Interviewer: The target is a putative bacterial endonuclease.

Target sequence: MEHSTKPVLQQWWVYMLKCADSTFYTGVTTDLDRRLAEHNGDRAGKGARYTRARRPVELVWHEAGHDRSSALKREYQLKQLSRNEKRLLCIKG

Starting nanobody, numbered sequentially along its chain: ELQLVESGGGLVQAGGSLTVSCAASGREESFSNAGWSRQAPGKERELVAVIQYDGSIDYADTVKGRFTISRDNAKNTLYLQMNSLKPEDTAMYYCAAVKEGPPIHIYWGQGTQVTVSG

Predicted starting complex, target first:
């Protein structure tokens, strides 16, 4: 029997942050911990302009199990939600 | 498929209490979060209480200490107990429930009117 080794597809997360001004930011990433650190300024020049102005930010929702295409489709759906709807999704720590 | 129907609204004097309820019907049982929002005339809809899938609860500052959200899973019913009511609490009260995806879907009821006089 031929041994078949297939590459592991890179896992993507879709995530939502609550900013200091109580607004929300949504995004996708391959490394959730790294991306949160970037948003909070732990890596110079790596965050996003929106969240830089609204630090600190808190991870309030995420979803694993995506490839790149499905993560982007999911992110688009999240961006269409109203603020009230995004608050309903939040997992509070 | 999921239908949310609020009931229990009415006229109440300031300082009084009222419980509104939201009955869910349909096959779907896997909701993550549920909550209550309200909309006063000329104002944006405001989320006042949320109960999360793990039972965690959060309230808007404007109602904290006066309102209590609860859920009866056996009856598929969400409640909002409102105490120490003020005229500023006058609004249409809507329940909401979240079905996690894909796709995410948020269900809203048609609302029940609460009017606080005095």
């Amino acid at each position: 029997m031929e041994h078949s080794t297939k590459p592991v597809l890179q896992q993507w997360w879709v995530y939502m942050l609550k900013c200091a001004d109580s607004t929300f930011y949504t995004g996708v990433t391959t490394d959730l911990d790294r991306r949160l650190a970037e948003h909070n300024g732990d890596r110079a020049g790596k965050g996003a302009r929106y969240t830089r102005a609204r630090r600190p930010v808190e991870l309030v929702w995420h979803e694993a199990g995506h490839d790149r295409s499905s993560a982007l489709k999911r992110e688009y759906q999240l961006k269409q939600l109203s603020r009230n709807e995004k608050r309903l999704l939040c997992i509070k720590g | 498929e999921l239908q949310l129907v609020e009931s229990g609204g009415g006229l109440v004097q300031a300082g009084g209490s009222l419980t509104v309820s939201c009955a869910a019907s349909g096959r779907e049982e896997s909701f993550s979060n549920a909550g209550w929002s309200r909309q006063a005339p000329g104002k944006e809809r405001e989320l006042v209480a949320v109960i999360q899938y793990d039972g965690s609860i959060d309230y808007a500052d404007t109602v904290k200490g006066r309102f209590t959200i609860s859920r009866d899973n056996a009856k598929n019913t969400l409640y909002l107990q409102m105490n120490s009511l003020k005229p500023e609490d006058t609004a249409m009260y809507y329940c909401a429930a979240v079905k996690e995806g894909p796709p995410i879907h948020i269900y809203w009821g048609q609302g029940t009117q609460v009017t606080v006089s005095g």

Every structure and binding effect here is computed, not measured.

Would Val98→Ile, in the binder's CDR3, make it better?

Designer: Probably not; predicted binding is worse. Neither version has a reliable pose on the target, so contacts cannot explain why. The starting design remains the running best.

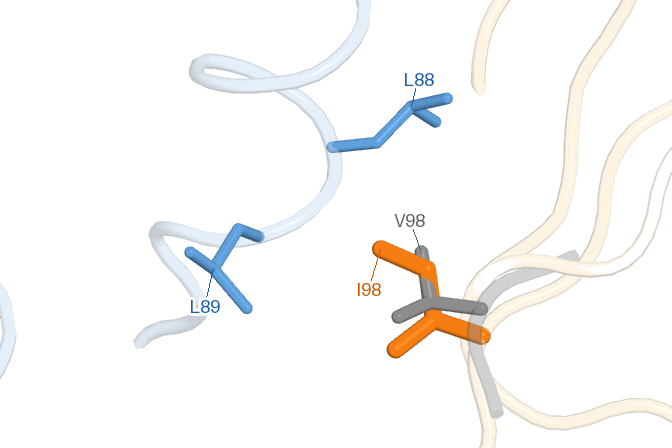
Val98→Ile near target Leu88 and Leu89, with the old side chain gray, the new one orange and target residues blue. The close-ups each come from a single predicted structure, whose polar contacts are dashed; some don't hold up in repeat predictions, and the text doesn't count them.

Interviewer: If Gln52→Arg + Pro102→Ile + Ile106→Val were the only difference from the running best, would binding remain the same?

Designer: No, it is predicted to increase, and a definite pose emerges. In CDR2, Arg52 hydrogen-bonds to the backbone of target Cys90 and lies against Ile91 and Lys92; its long, polar-tipped side chain plausibly suits that loop. In CDR3, Val106 rests on target Glu85 and Ile102 grazes target Arg74. The credit cannot be divided, and all three carry forward.

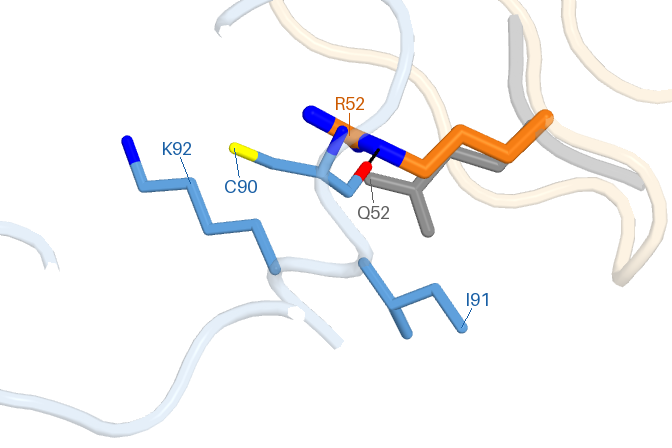
Gln52→Arg beside target Cys90, Ile91 and Lys92.

Interviewer: Does Ala34→Met, in CDR1, weaken or strengthen binding?

Designer: Neither; predicted binding is about steady. Ala34 brushes target Leu88, while methionine finds no lasting contact. Binder Trp108 gains packing against Leu88, but binder Asn33 loses its hydrogen bond to the target's Leu89 backbone, perhaps an even trade. Alanine stays.

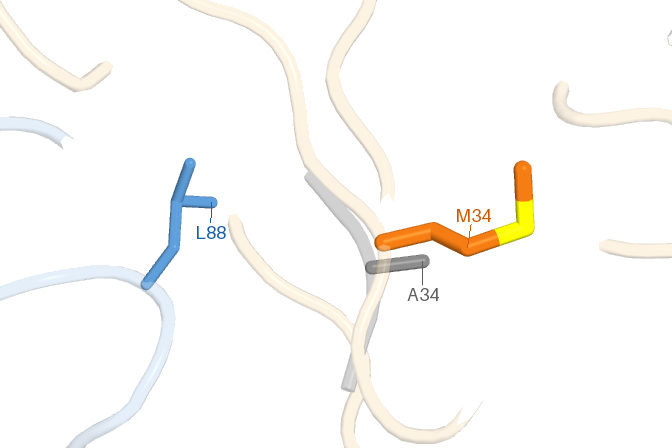
Ala34→Met beside target Leu88.

Interviewer: Can you tell me whether Pro103→Ile, in CDR3, damages the interface?

Designer: It is predicted to benefit binding, and is kept. Either residue only skims target Arg74 and Gln77. Elsewhere, binder Arg52 gains a hydrogen bond to the target's Ile91 backbone, and binder Glu100 now bonds to target Trp61 and packs against Leu89. Removing proline's rigid ring may let the loop settle differently.

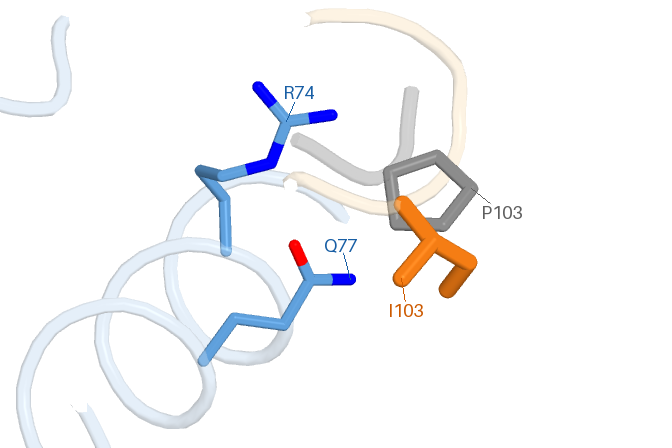
Pro103→Ile beside target Arg74 and Gln77.

Interviewer: Would Phe31→Ile + Ser32→Tyr + Ala34→Met + Glu100→Leu make the binder better?

Designer: Probably, yes; predicted binding improves, and all four carry forward. Where Ser32 has no stable contact, Tyr32 reaches from CDR1 to hydrogen-bond with target Trp61 and pack against Leu89. Leu100 gives up glutamate's bond to Trp61, but removes a negative charge near target Glu63. Ile31 stays off the target, and Met34 just brushes target Leu88.

Binder Ser37 gains a hydrogen bond to target Asn84, while binder Asn33, Arg45 and Arg52 lose bonds to target Cys90, Asn84 and Ile91, respectively. The aromatic contact and the relief of repulsion are plausible causes, though neither is isolated.

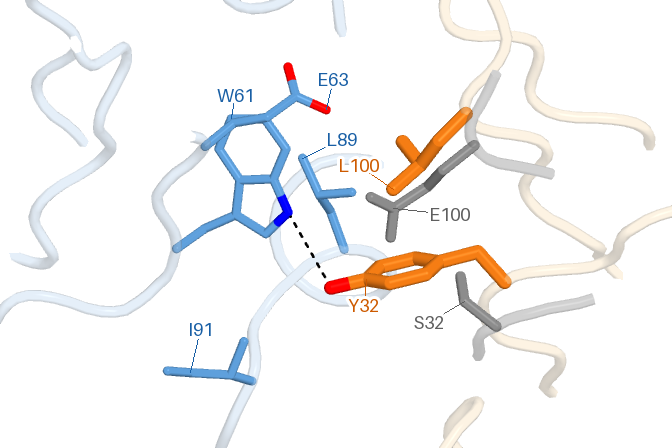
Glu100→Leu and Ser32→Tyr near target Trp61, Glu63, Leu89 and Ile91.

Interviewer: If the running best took on Asn33→Val + Val98→Leu + Val106→Lys, would binding stay the same?

Designer: No, it is predicted to fall sharply, so the set is dropped. Binder Asn33 hydrogen-bonds to the backbone of target Leu88 and Leu89, which valine's side chain cannot do. Position 98 shifts its packing from target Leu88 to Leu81, and binder Arg52 and Ile102 also lose contacts. Lys106 forms a salt bridge with target Glu85, apparently without making up for the rest.

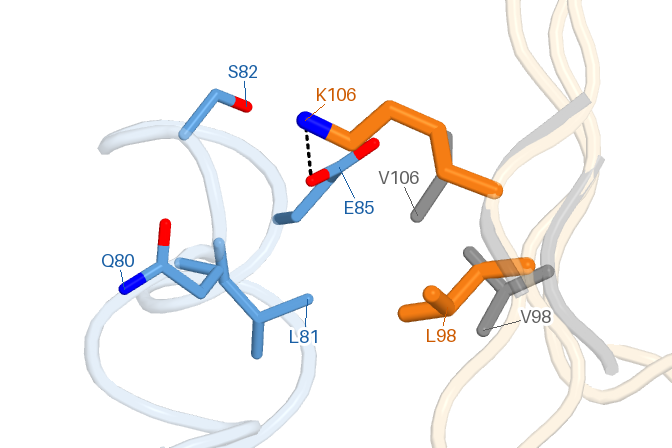
Val106→Lys and Val98→Leu near target Gln80, Leu81, Ser82 and Glu85, with the old binder laid onto the new pose.

Interviewer: Does Tyr32→Leu + Leu100→Ile + Gly101→Leu weaken or strengthen binding?

Designer: It greatly weakens predicted binding, and the running best stands. Leu32 loses tyrosine's hydrogen bond to target Trp61 and its packing against Leu89. Ile100 does rest against Leu89, and Leu101 keeps glycine's backbone bond to target Arg74, so the missing tyrosine is the likeliest cause.

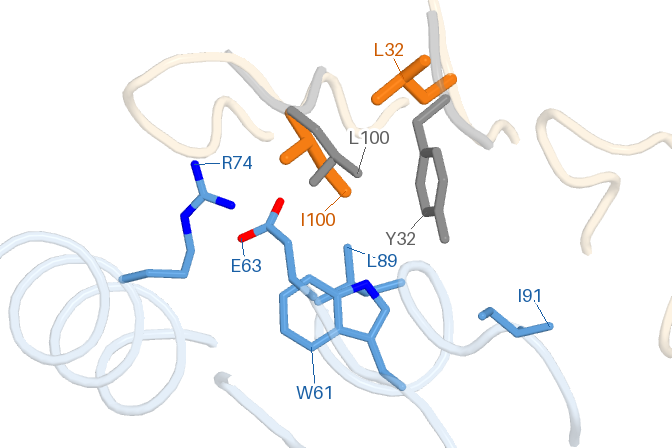
Leu100→Ile and Tyr32→Leu near target Trp61, Glu63, Arg74 and Leu89.

Interviewer: Can you say whether Asn33→Val + Ala97→Met + Val106→Lys damages the interface?

Designer: Yes, predicted binding suffers badly, and none is kept. No dependable pose remains. Valine again removes the amide that holds the target's backbone, and methionine may crowd target Leu88, which binder Ala97 only grazes, but both explanations are inferences.

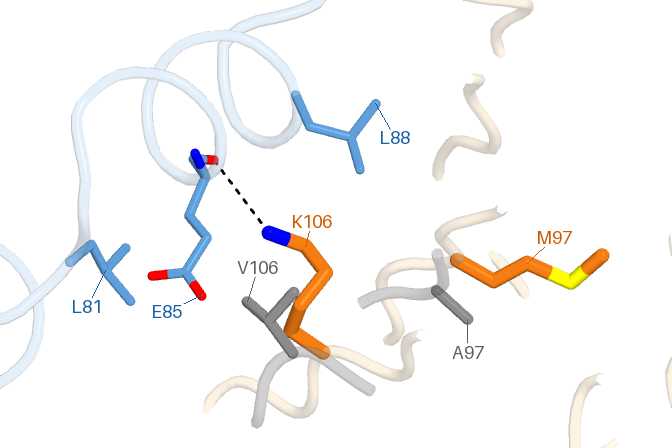
Val106→Lys and Ala97→Met near target Leu81, Glu85 and Leu88.

Interviewer: Would Arg52→Phe + Leu100→Ile + Ile104→Val improve the binder?

Designer: Probably not; it looks far worse in the predictions and is set aside. Phe52 lies along target Leu89, Cys90 and Ile91 but cannot supply arginine's hydrogen bond. In CDR3, Val104 meets target Leu81 in place of Arg74 and Leu78, and loses the backbone bond to Gln77. Binder Tyr32 and Asn33 also let go of target Leu89. New nonpolar contacts seem a poor exchange for all this.

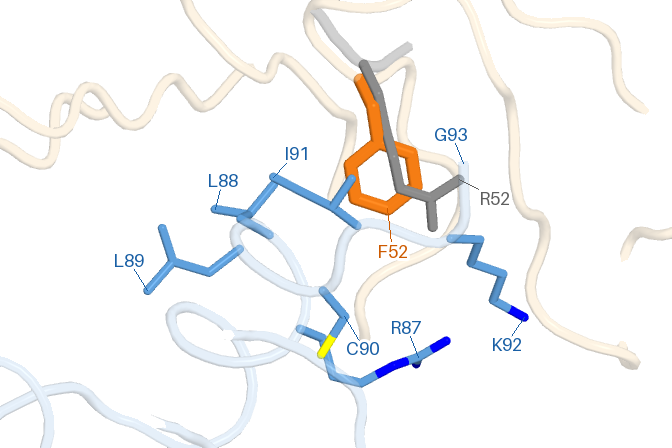
Arg52→Phe beside the target stretch from Arg87 to Gly93.

Interviewer: With Asp58→Gly + Val98→Ile + Lys99→Val as the only difference, would binding remain the same?

Designer: No, it is expected to increase, making this the running best. Ile98 extends valine's packing from target Leu88 to Leu89 as well. Gly58, in CDR2, gives up a hydrogen bond to the target's Gly93 backbone, and position 99 has no lasting contact either way. Binder Arg52 gains a bond to the target's Lys92 backbone, and binder Ile104 adds packing against target Gln77. Val98→Ile alone hurts the starting design, so its value may depend on its surroundings, or its companions may supply the gain.

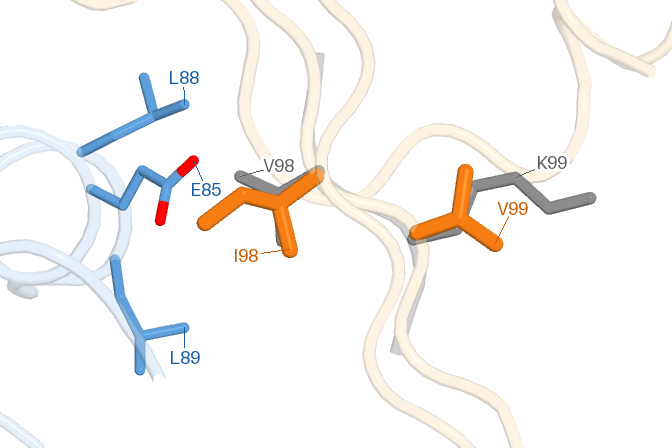
Val98→Ile and Lys99→Val near target Glu85, Leu88 and Leu89.

Interviewer: Does Asn33→Met + Ile98→Met + Ile104→Leu weaken or strengthen binding?

Designer: It weakens modelled binding severely and is discarded. Both methionines lie against target Leu88 and Leu89, and Leu104 against target Gln77, Leu78 and Leu81. However, the hydrogen bonds from positions 33 and 104 vanish, the pose shifts, and binder Ser37 and Leu47 lose their bonds to target Asn84. Those polar contacts may help hold the binder in register.

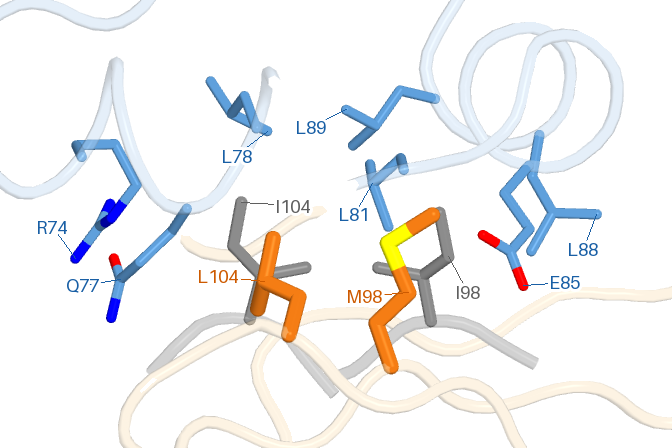
Ile104→Leu and Ile98→Met near target Gln77, Leu78, Leu81, Leu88 and Leu89.

Interviewer: Could you tell me whether Leu100→Phe harms the interface?

Designer: Yes, binding is predicted to suffer, so leucine stays. Leucine lightly touches target Trp61, Glu63, Arg74 and Leu89, and phenylalanine presses against them all. The added contact does not explain the loss, though a bulky ring may sit poorly in this partly charged spot.

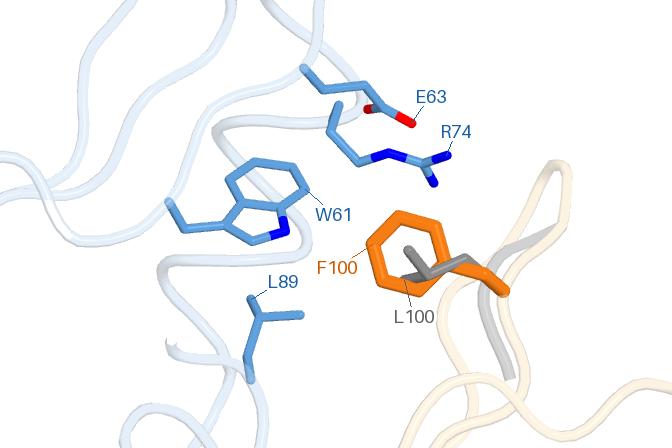
Leu100→Phe among target Trp61, Glu63, Arg74 and Leu89.

Interviewer: Would Asn33→Tyr + Ile104→Val + Val106→Ala make the binder better?

Designer: Probably not; the prediction is far worse, and nothing carries forward. Tyr33 takes over binder Tyr32's contacts with target Trp61 and Leu89, while asparagine's bonds to the target backbone disappear. Val104 still packs but loses its backbone bond to target Gln77, and Ala106 stays against target Glu85. The neighboring tyrosines seem to compete for one site.

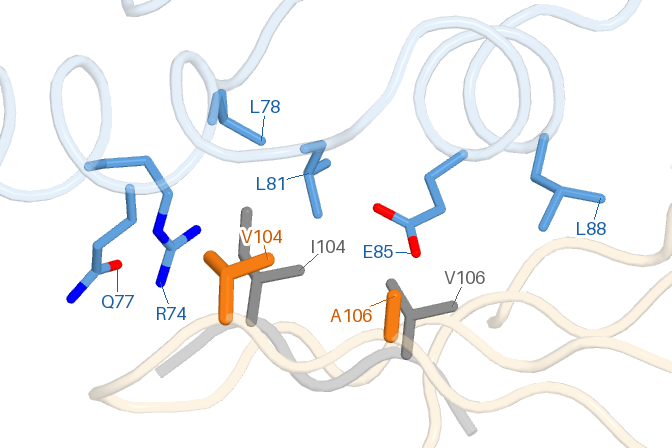
Ile104→Val and Val106→Ala near target Arg74, Gln77, Leu78, Leu81 and Glu85.

Interviewer: If Gly35→His + Arg52→Gln + Gly58→His were the only change, would binding hold?

Designer: No, it is predicted to drop steeply, so the running best stays. His35 and His58 add packing against target Leu88 and Ile91, respectively, and Gln52 bonds to the target backbone at Ile91 instead of Cys90 and Lys92. Binder Asn33 loses its bond to target Leu89, and binder Ser37 and Leu47 lose theirs to target Asn84. Rings in place of glycines may push the surfaces apart.

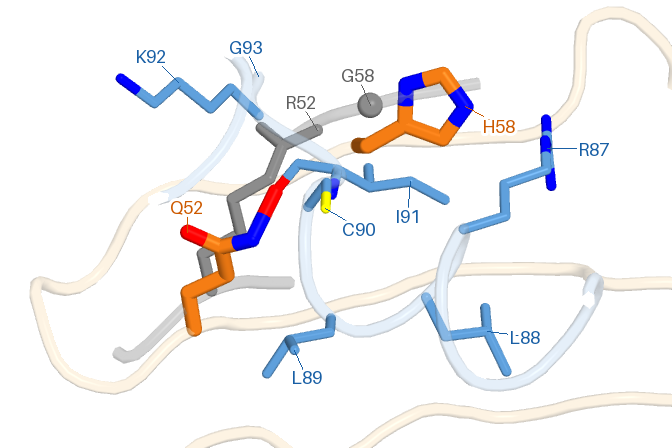
Arg52→Gln and Gly58→His along target Arg87 through Gly93.

Interviewer: Does Tyr32→His + Gly35→Lys + Gly58→Leu weaken or strengthen binding?

Designer: It greatly weakens computed binding and is not adopted. The pose becomes uncertain, so I can only infer why. Histidine may not reach target Trp61 as tyrosine does, and lysine would bring bulk and charge beside the target's nonpolar Leu88.

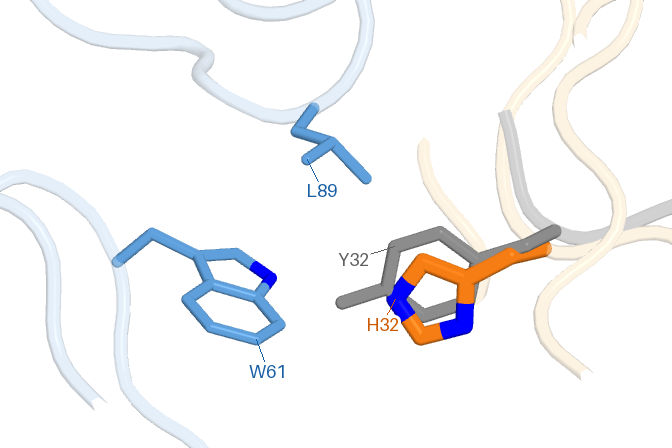
Tyr32→His beside target Trp61 and Leu89.

Interviewer: Can you tell me whether Arg52→Leu + Tyr59→His + Ile104→Gly damages the interface?

Designer: Yes, predicted binding suffers heavily, and the set is dropped. There is no trustworthy pose to inspect. Leucine cannot make arginine's hydrogen bonds, and glycine has no side chain to lay against target Arg74, Gln77 and Leu78. Binder Tyr59 only skims target Gly93, so its part is unclear.

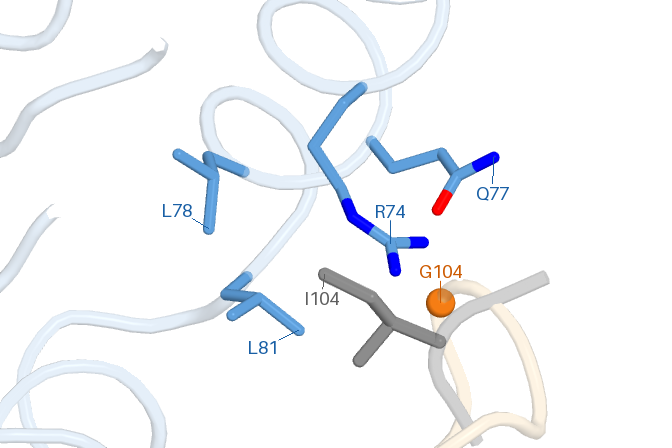
Ile104→Gly near target Arg74, Gln77, Leu78 and Leu81, with the variant laid onto the earlier design's pose.

Interviewer: Would Arg52→Trp + Tyr59→Gly + Ile104→Trp make a better binder?

Designer: Probably not; predicted binding is far worse, leaving the running best unchanged. Again no clear pose forms. Tryptophan may be too broad for isoleucine's place on the target helix, and may fail to reproduce arginine's bonds to the target's terminal loop.

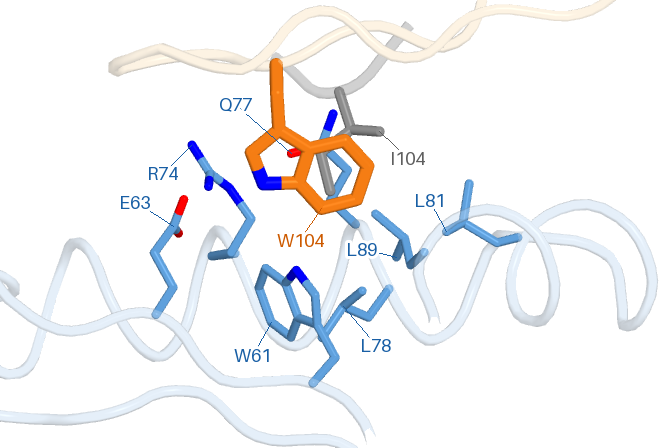
Ile104→Trp near target Trp61, Arg74, Gln77, Leu78 and Leu81.

Interviewer: Would binding remain the same with Arg52→Tyr + Gly101→Gln + Ile104→His?

Designer: No, a large decrease is predicted, and none is retained. Without a settled pose, the cause stays open. Besides disturbing positions 52 and 104, this trial replaces a glycine whose flexibility may help the binder's backbone bond to target Arg74.

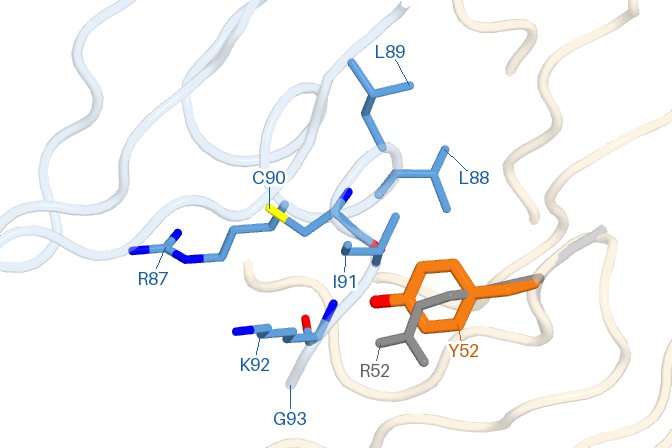
Arg52→Tyr along target Arg87 through Gly93, with the variant laid onto the earlier design's pose.

Interviewer: Does Leu100→Ile alone weaken or strengthen binding?

Designer: Neither; predicted binding is about level, so leucine stays. Ile100 trades leucine's light touches for firmer packing against target Trp61, while binder Ile104 loses its packing against target Gln77. This suggests that the earlier losses involving Leu100→Ile owe more to the accompanying substitutions.

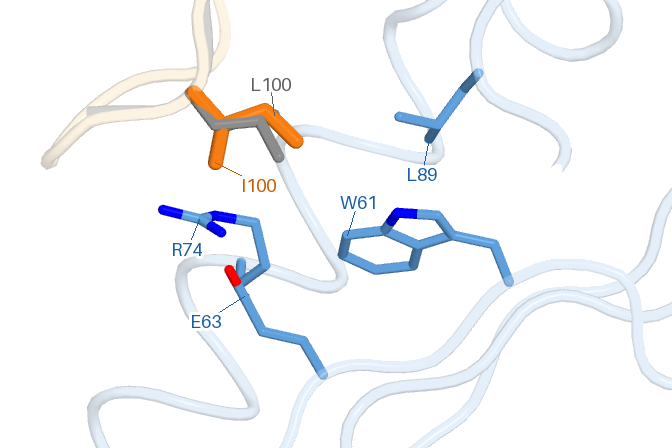
Leu100→Ile among target Trp61, Glu63, Arg74 and Leu89.

Interviewer: Which design is best overall?

Designer: The one carrying Phe31→Ile + Ser32→Tyr + Ala34→Met + Gln52→Arg + Asp58→Gly + Val98→Ile + Lys99→Val + Glu100→Leu + Pro102→Ile + Pro103→Ile + Ile106→Val. It is predicted to bind far better than the start, with a confidently modelled interface.

Final sequence: ELQLVESGGGLVQAGGSLTVSCAASGREESIYNMGWSRQAPGKERELVAVIRYDGSIGYADTVKGRFTISRDNAKNTLYLQMNSLKPEDTAMYYCAAIVLGIIIHVYWGQGTQVTVSG

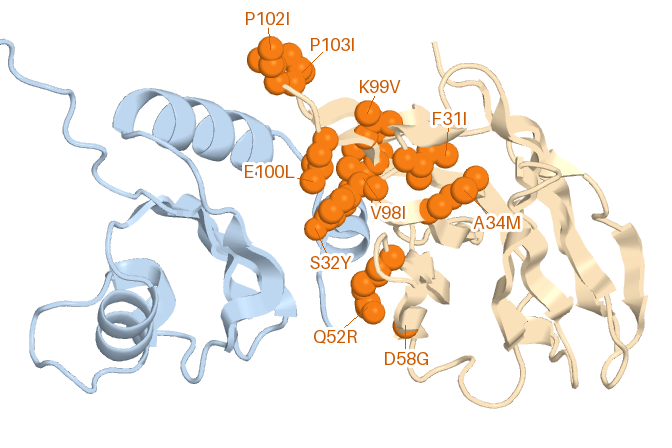
The whole final complex, with the target pale blue, the binder pale orange and side chains that differ from the start as orange spheres.

Interviewer: What does this target want from a binder?

Designer: The predictions favor nonpolar packing framed by hydrogen bonds. Binder Leu47, Val50 and Ile98 cover target Leu88, while Tyr32 offers a ring to target Leu89 and a hydrogen bond to Trp61. The target's backbone from Leu88 to Lys92 suits polar partners: a small amide at binder position 33 and arginine at 52.

Along the target's helical Arg74, Gln77 and Leu78, they favor isoleucine at 104, supported by backbone bonds from binder Gly101, Ile102 and Ile104. Binder Val106 and Trp108 meet target Glu85, and the framework's Ser37, Arg45 and Leu47 hold target Asn84. Position 100 suits a medium, uncharged side chain such as leucine or isoleucine.

They disfavor phenylalanine at 100 and, less certainly because those substitutions come in groups, a negative charge there, bulk at 35, and replacing Tyr32, Asn33, Arg52 or Ile104. Extra packing repeatedly fares poorly when it comes at the cost of those residues' hydrogen bonds.